Q: A tryptophan sits on one strand of the target, a BrnT family toxin from Hyphomicrobiales, in a site that also takes in charged loops and helical residues. The binder is a nanobody, numbered sequentially along its chain.

Target: MRSPRFTWDPAKNRLNLAKHGIAFEDVVSMFDGPRAERQDDRFDYGEIRNVAIGLANGHETTVIYTVNDDGQIRIISAWRSIEG

Starting nanobody: QVQLQESGGGLVQAGGSLRLSCAASERIDRFFAIGWFRQGPGKEREFAAAISFILDRTYYADSVKGRFTISRDNDKNTVYLQMNSLKPDDTAVYYCAAIDLGSGYSPSEEEGYAYWGQGTQVTVSS

Folding the sequences together gives this model.
């Protein structure tokens, strides 16, 4: 059995690319570097969600993610924190 | 129960300035962001500006960038929108709104905002 470190909904990935110009594949490297993070523990979405700000390909990026029971990081949405 | 109250709207000449305030009934840093949306006559409501409370990142619509500045005062539970170099096209009802952490939407996306104020009218005369 093999569990990839990251997972996501392919439809959400396509929507995120269309809306924000960021594919989730390009965000995963952010998780290997320093990040500012906050956790939403209210469980409003049936899960605990996290907000992180870090660098993805040299650009400051905000990502919303959760961690499932297998320890996989599920990316929900991402955008550049400052866009012109 | 979260309540947001806008103030500071009014009538101003083109080229003038106004500062809008959005006072929250709770501490503002419990939210992911607070933003301002505006609806001009005969137009759909559009994003103007927002501030997120993780690292104080600011977001501006292209139409207001360089003229509007968003800021916050945690001690007063208030977000401010300083509007300079106002134009007649800035005439609108301005709404403040707040987005919960983890919604999955960016601060520029109206769909993520769960709490809304009643709006304050800004009128810019030529």
């Amino acid at each position: 059995m093999r569990s990839p470190r990251f997972t996501w909904d392919p439809a959400k990935n396509r929507l995120n690319l269309a809306k924000h110009g960021i594919a989730f594949e390009d965000v995963v490297s952010m998780f290997d570097g320093p990040r500012a993070e906050r956790q939403d523990d209210r469980f409003d979405y049936g899960e605990i969600r996290n907000v992180a700000i870090g660098l993805a390909n040299g650009h400051e990026t905000t990502v919303i993610y959760t961690v499932n029971d297998d320890g996989q990081i599920r990316i929900i949405s991402a955008w550049r924190s400052i866009e012109g | 129960q979260v309540q947001l109250q806008e103030s500071g709207g009014g009538l101003v000449q083109a080229g003038g300035s106004l500062r809008l305030s959005c006072a929250a009934s709770e501490r503002i840093d419990r939210f992911f962001a607070i933003g301002w949306f505006r609806q001009g006559p005969g137009k759909e409501r559009e994003f103007a500006a927002a501030i997120s409370f993780i690292l104080d990142r600011t977001y501006y619509a292209d139409s207001v960038k360089g003229r509007f500045t968003i800021s916050r005062d945690n001690d007063k539970n208030t977000v401010y929108l300083q509007m300079n170099s106002l134009k007649p096209d800035d005439t609108a009802v301005y709404y403040c709104a707040a987005i919960d952490l983890g919604s999955g939407y960016s601060p520029s996306e109206e769909e993520g905002y769960a709490y809304w104020g009643q709006g304050t009218q800004v009128t810019v005369s030529s």

How does the nanobody meet that tryptophan?

A: Binder F32, Y59, S106 and P107 gather around it, at target W79. These structures and all the outcomes are model predictions, untested by experiment. Each design is built on the current lead, initially the starting nanobody, and compared with it. Mutations are always in the binder, and the residues they touch are the target's.

Q: In CDR3, S103 makes a backbone hydrogen bond with Y45, and S106 rests against W79. Is S103F with S106T favourable or unfavourable?

A: Strongly unfavourable in the prediction. No reliable binding position emerges. Added bulk may crowd the loop, though either mutation could be responsible.

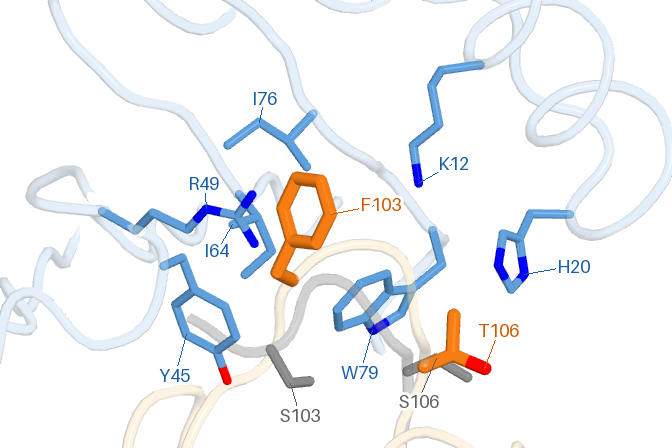
S103F and S106T near target Y45 and W79, overlaid on the earlier pose, with old side chains gray, new ones orange and target residues blue. Each close-up shows one of several predicted models, with close polar atoms joined by dashes; only those that persist from model to model count as bonds in the text.

Q: CDR1's R30 sits near the like-charged R42, while CDR3's D100 forms a salt bridge with it. True or false: R30W with D100S changes binding very little.

A: False; predicted binding improves, and this becomes the current lead. W30 lies along A36, E37 and R38. S100 hydrogen-bonds to D40 and Y45 and touches F43, while binder E26 takes over the salt bridge to R42. Relieving repulsion and fitting a small hydroxyl into an acidic loop may both help.

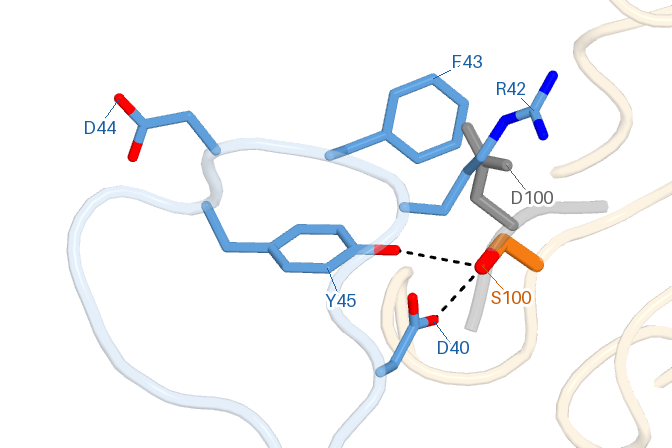
D100S beside target D40, R42, F43 and Y45.

Q: W30 now meets A36, E37 and R38, and S106 meets W79. Is W30R with S106H a favourable change?

A: No, predicted binding falls sharply. The pose shifts, R30 again approaches R42, and binder E26 loses its salt bridge. H106 keeps the W79 contact. Renewed repulsion is a plausible contributor.

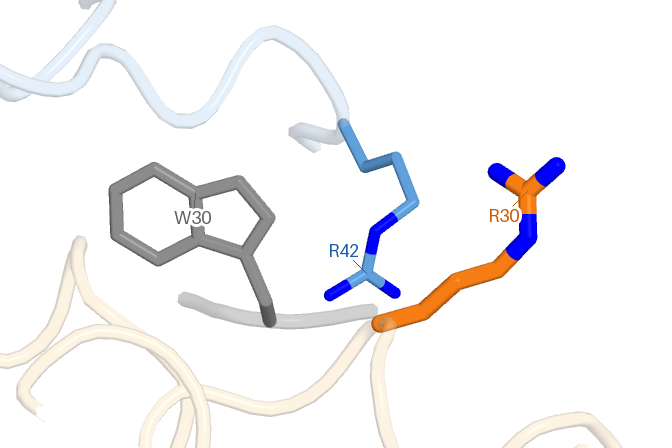
W30R near target R42, with the old binder overlaid on the new pose.

Q: F32 in CDR1 touches R42, and S103 has its backbone bond with Y45. What's the likely effect of F32Q with S103E?

A: Likely a large loss in predicted binding. The model cannot place the nanobody reliably. Glutamine gives up an aromatic surface, and glutamate may be unwelcome near the target's acidic loop.

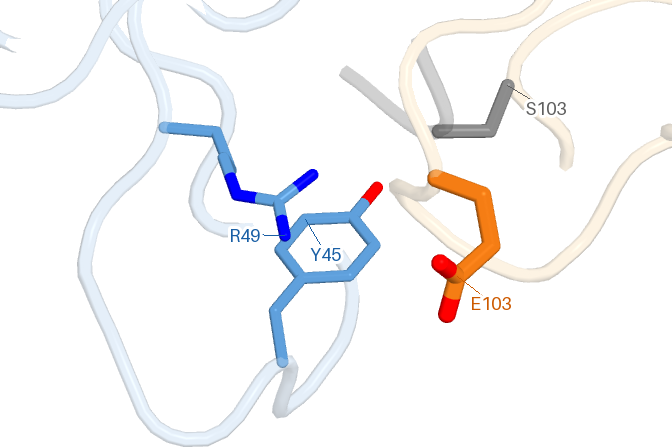
S103E near target Y45 and R49.

Q: In CDR2, I54 contacts V51 and I53, and Y59 touches S81 and both touches and hydrogen-bonds to W79. Are I54D and Y59R together favourable or unfavourable?

A: Very unfavourable in the prediction. D54 forms a salt bridge with R38, and R59 forms one with E83 and bonds to the R80 backbone. Exposed ion pairs compete with water, so they probably cannot repay the lost hydrophobic and aromatic contacts.

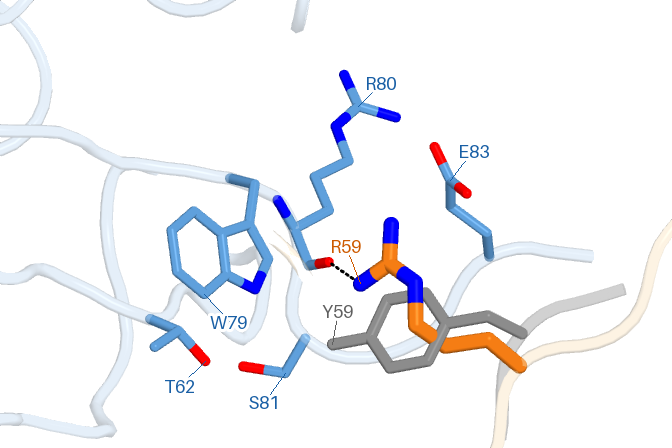
Y59R among target W79, R80, S81 and E83.

Q: In CDR3, L101 contacts V51 and W79, while Y105 only grazes K19 and W79. True or false: L101I with Y105F makes little difference.

A: False; computed binding improves, making this the current lead, with W30 and S100 retained. The pose shifts and I101 nestles among R38, D40, R49, N50 and V51. F105 remains peripheral. Binder F32 gains V51 and W79, and binder D29 gains a backbone bond with R38, although W30 leaves its patch. Isoleucine branches close to the backbone, which may suit these strands, but the two mutations' effects cannot be separated.

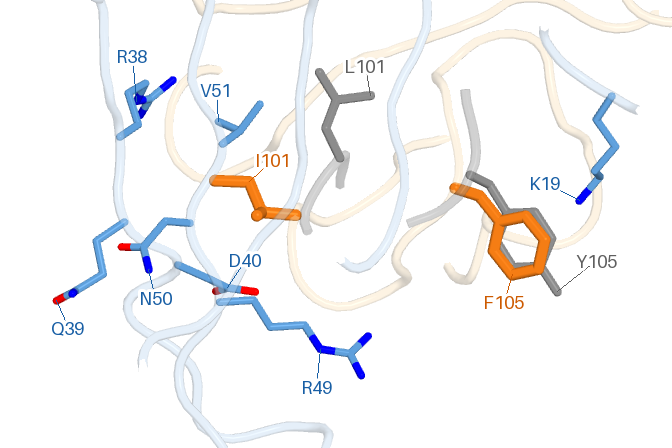
L101I and Y105F with target K19, R38, D40, R49 and V51.

Q: F32 now lies against V51 and W79, and S106 against W79. Would F32L with S106H be favourable?

A: No, predicted binding is much weaker. L32 only brushes W79. H106 adds contacts with H20 and E83, but binder I54 loses A36 and E37. Leucine may fill this space less well than a ring does, and histidine may displace the loop.

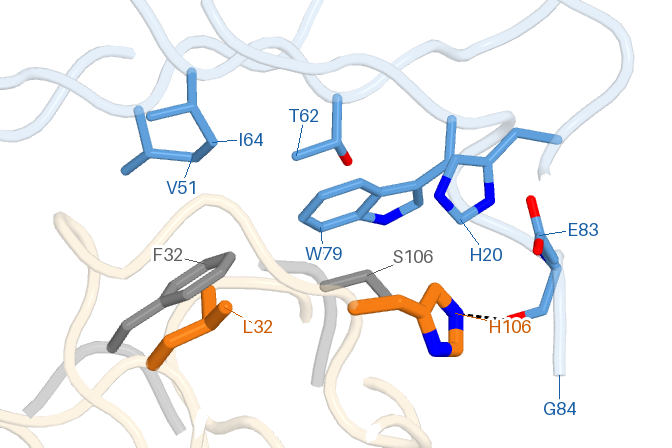
F32L and S106H around target H20, V51, W79 and E83.

Q: D29 in CDR1 has a backbone bond with R38, and I101 sits between R38, D40 and the R49 to V51 stretch. What's the likely effect of D29E with I101L?

A: Likely a steep loss in modelled binding. E29 holds no lasting contact, and L101 trades R38 for I64. Binder F53 also loses its backbone bond with R38. Both mutations are conservative, suggesting that exact shape matters around that arginine.

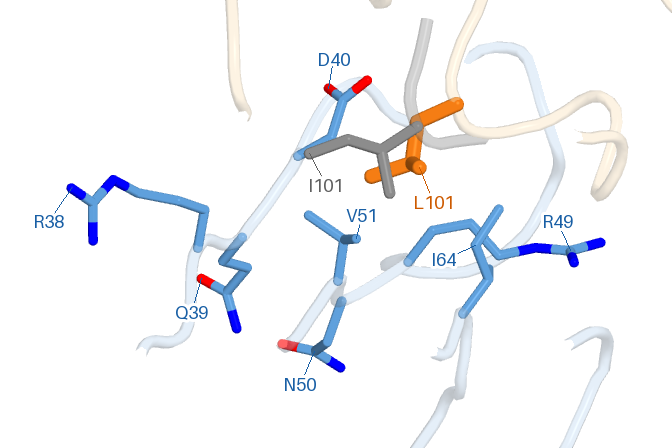
I101L among target R38, D40, V51 and I64.

Q: From the same contacts, D29 with R38 and I101 in its niche by V51, is D29Y with I101Y favourable or unfavourable?

A: Predicted to be highly unfavourable, with no dependable pose. Tyrosine may be too large for the space isoleucine fills, though position 29 changes too.

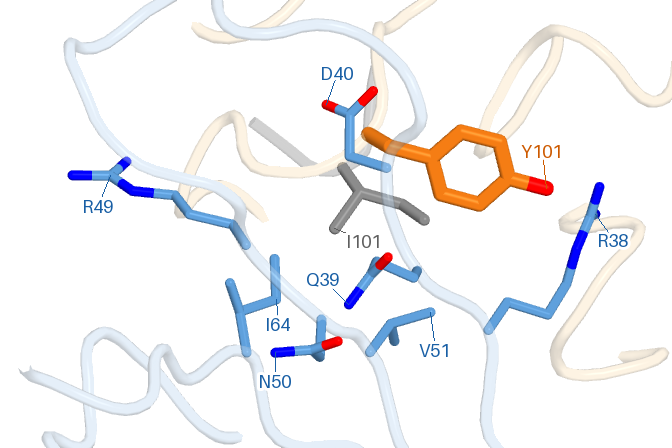
I101Y near target R38, D40 and V51, overlaid on the earlier pose.

Q: True or false: D29N with I101G, at those same positions by R38 and V51, leaves binding much as it is.

A: False; predicted binding deteriorates badly, and the docking is uncertain. Glycine presumably empties the niche and loosens CDR3, while asparagine removes a charge near R38.

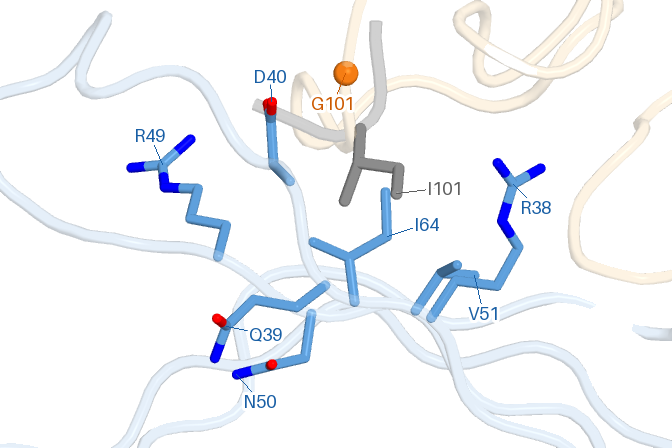
I101G near target R38, R49 and V51, overlaid on the earlier pose.

Q: In CDR2, F53 has a backbone bond with R38, and L55 covers A36 and I53. Is F53V with L55N favourable?

A: No, it is computed to be far worse, and no convincing complex forms. Asparagine is probably a poor partner for that nonpolar patch, and valine may support the loop differently.

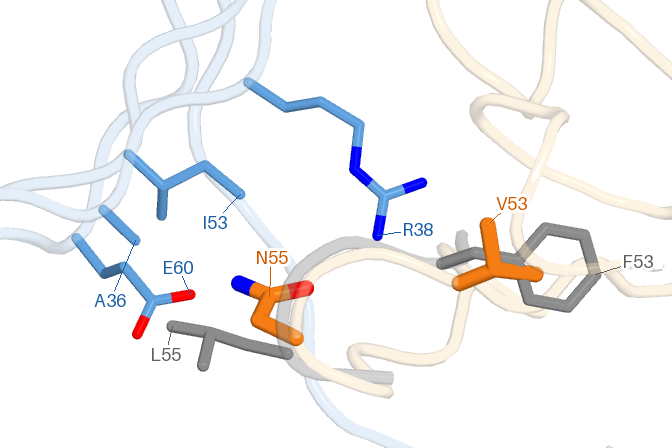
F53V and L55N near target A36, R38 and I53.

Q: L55 covers A36 and I53, and G102 in CDR3 makes backbone bonds with D40 and R49. What should L55S with G102F do?

A: A major loss is predicted. S55 has no stable partner. F102 keeps the R49 bond and contacts D40, Y45, N50 and V51, but the pose shifts and binder F32 leaves V51 and W79. The ring seems to find room at the expense of other contacts.

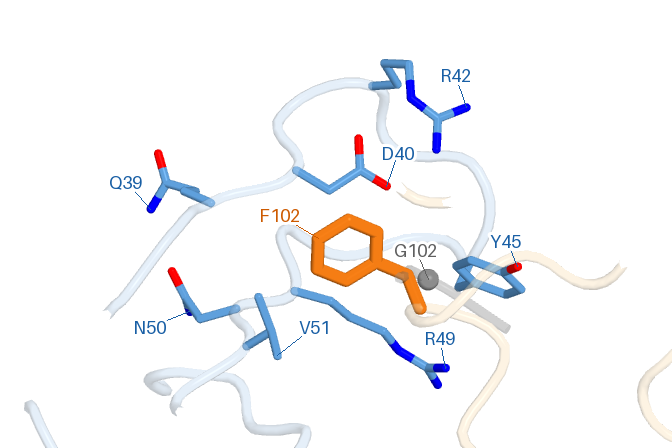
G102F among target D40, Y45, R49 and V51.

Q: Y59 hydrogen-bonds to W79, and S106 rests against it. Is Y59W with S106V favourable or unfavourable?

A: Markedly unfavourable by prediction, with no trustworthy placement. Tryptophan lacks tyrosine's hydroxyl, and both replacements are bulkier, so they may crowd W79.

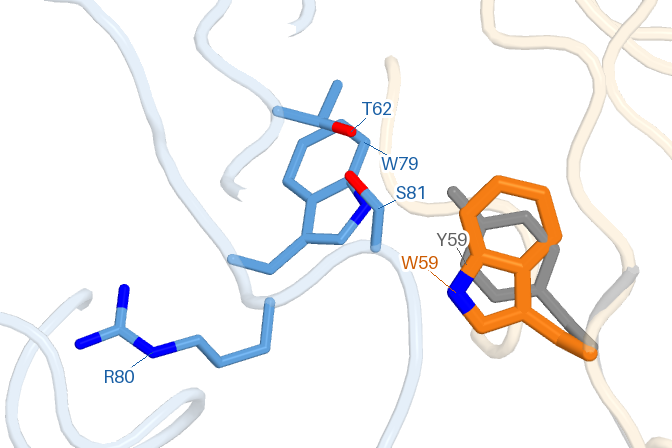
Y59W near target W79 and S81, overlaid on the earlier pose.

Q: G104 has a backbone bond with S77, while F105 lightly touches K19, I64 and W79. True or false: G104F with F105L hardly alters binding.

A: False; modelled binding drops greatly, and the pose is unresolved. Glycine may be what lets the backbone approach S77, although the leucine's effect is unknown.

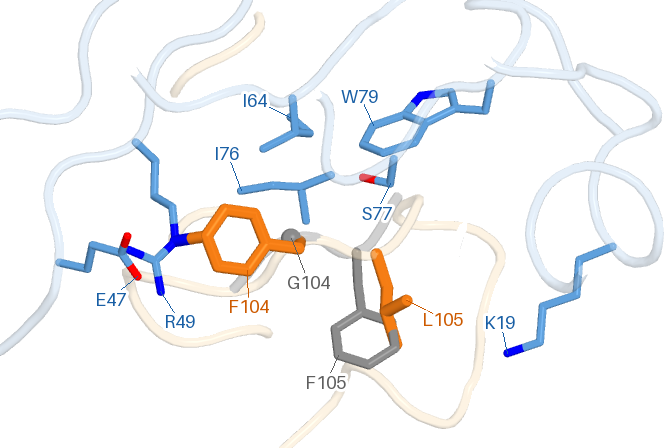
G104F and F105L near target K19, I64, S77 and W79.

Q: F53 has its backbone bond with R38, and I101 contacts R38, D40 and R49 to V51. Is F53D with I101A favourable?

A: No, the predicted loss is large. D53 forms a salt bridge with R38, but A101 keeps only D40, now with a backbone bond. The ion pair apparently cannot make up for the lost nonpolar bulk.

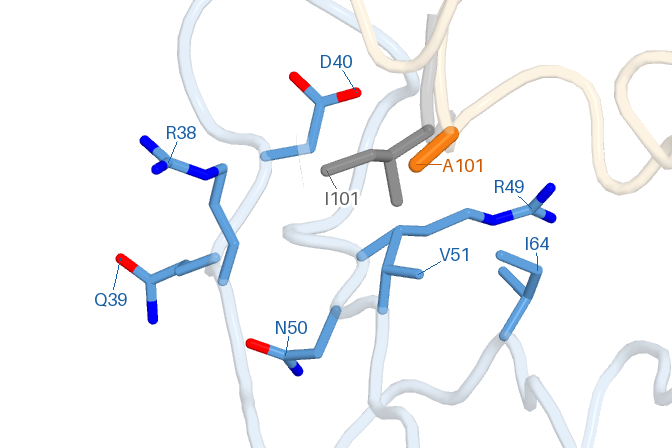
I101A among target R38, D40, R49 and V51.

Q: I101 fills its niche, and G102 bonds to D40 and R49 through the backbone. What's the likely effect of I101L with G102W?

A: Binding is predicted to be far weaker. W102 spreads over D40, Y45 and R49 to V51, while L101 just skims I64 and W79. The pose shifts, and binder D29 and F32 lose their partners. As with phenylalanine, a ring at 102 appears to intrude on the space that 101 occupies.

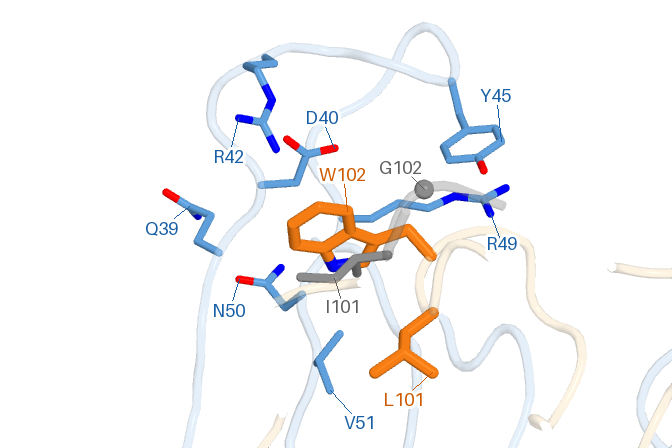
I101L and G102W near target D40, Y45, R49 and V51.

Q: W30 makes only glancing contact with R42 in the current lead, and I101 reaches from R38 to V51. Is W30R with I101L favourable or unfavourable?

A: Heavily unfavourable in the model. R30 touches F43, and L101 again swaps R38 for I64. Binder D29 and F53 both lose their bonds with R38. The recurring pattern suggests that isoleucine secures this side better than leucine does, though arginine may share the blame.

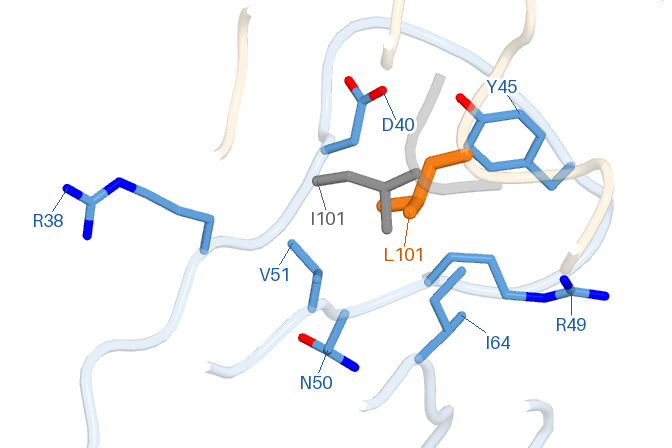
I101L beside target R38, D40, V51 and I64.

Q: S100 now only brushes D40 and D44, and G102 bonds to D40 and R49. True or false: S100G with G102D has little effect.

A: False; predicted binding is much poorer, with no settled pose. Aspartate would bring a negative charge close to D40, and glycine at 100 may make the loop too flexible.

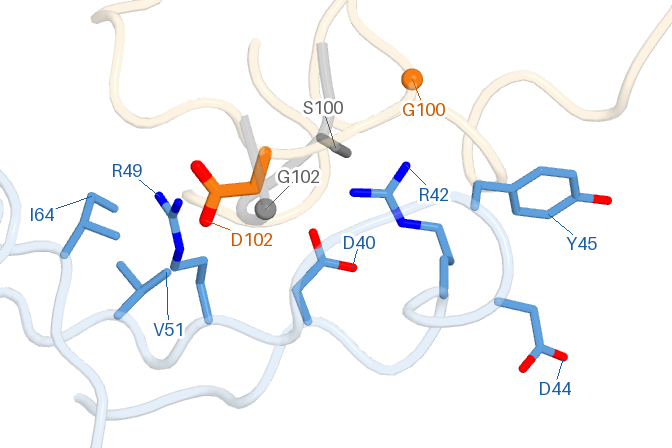
S100G and G102D near target D40, D44 and R49.

Q: I101 lies among R38, D40 and R49 to V51, and F105 grazes K19, I64 and W79. Is I101Y with F105Y favourable?

A: No, a severe loss is expected, and the model finds no credible fit. Earlier leads accommodate Y105, so tyrosine at 101 is the likelier obstacle.

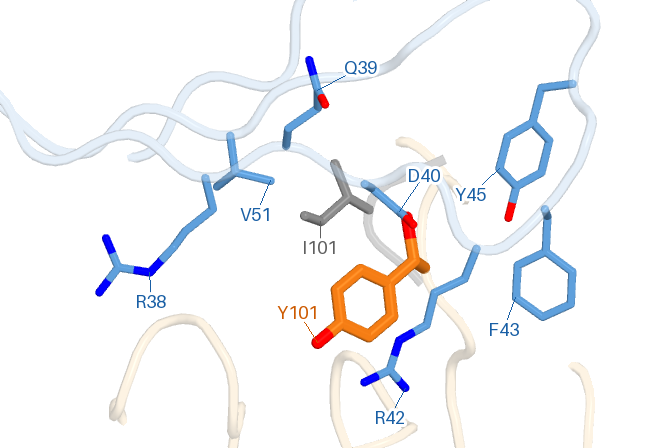
I101Y near target R38, D40, Y45 and V51.

Q: Which design is best overall?

A: The one carrying R30W, D100S, L101I and Y105F. Its predicted binding is far better than the starting nanobody's, and its interface is modelled with confidence.

Final nanobody: QVQLQESGGGLVQAGGSLRLSCAASERIDWFFAIGWFRQGPGKEREFAAAISFILDRTYYADSVKGRFTISRDNDKNTVYLQMNSLKPDDTAVYYCAAISIGSGFSPSEEEGYAYWGQGTQVTVSS

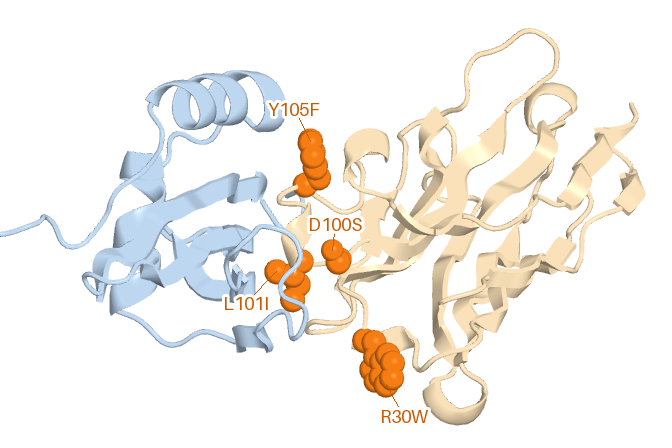
The final complex, with the target pale blue, the binder pale orange and the side chains that differ from the start as orange spheres.

Q: What does this target want from a binder?

A: Mutations come in pairs here, so preferences at single positions are inferences. The predictions favour nonpolar coverage of the target's strands: binder I101 between R38 and V51, I54 and L55 over A36 and I53, and aromatic F32 against V51 and W79. Around W79 they also favour the hydrogen-bonding Y59 and a small S106 beside P107.

Backbone hydrogen bonds hold the loops in place, with binder D29 and F53 meeting R38, G102 meeting D40 and R49, and G104 meeting S77. Both glycines are best kept. Salt bridges sit at the edges, from binder R57 to E60 and from binder E109 to K19.

The predictions disfavour a positive charge at binder position 30 near R42, bulky or acidic residues at 102 and 103, rings at 101 and 104, and shrinking 101. They also disfavour trading hydrophobic contacts for polar side chains, even when a new salt bridge forms.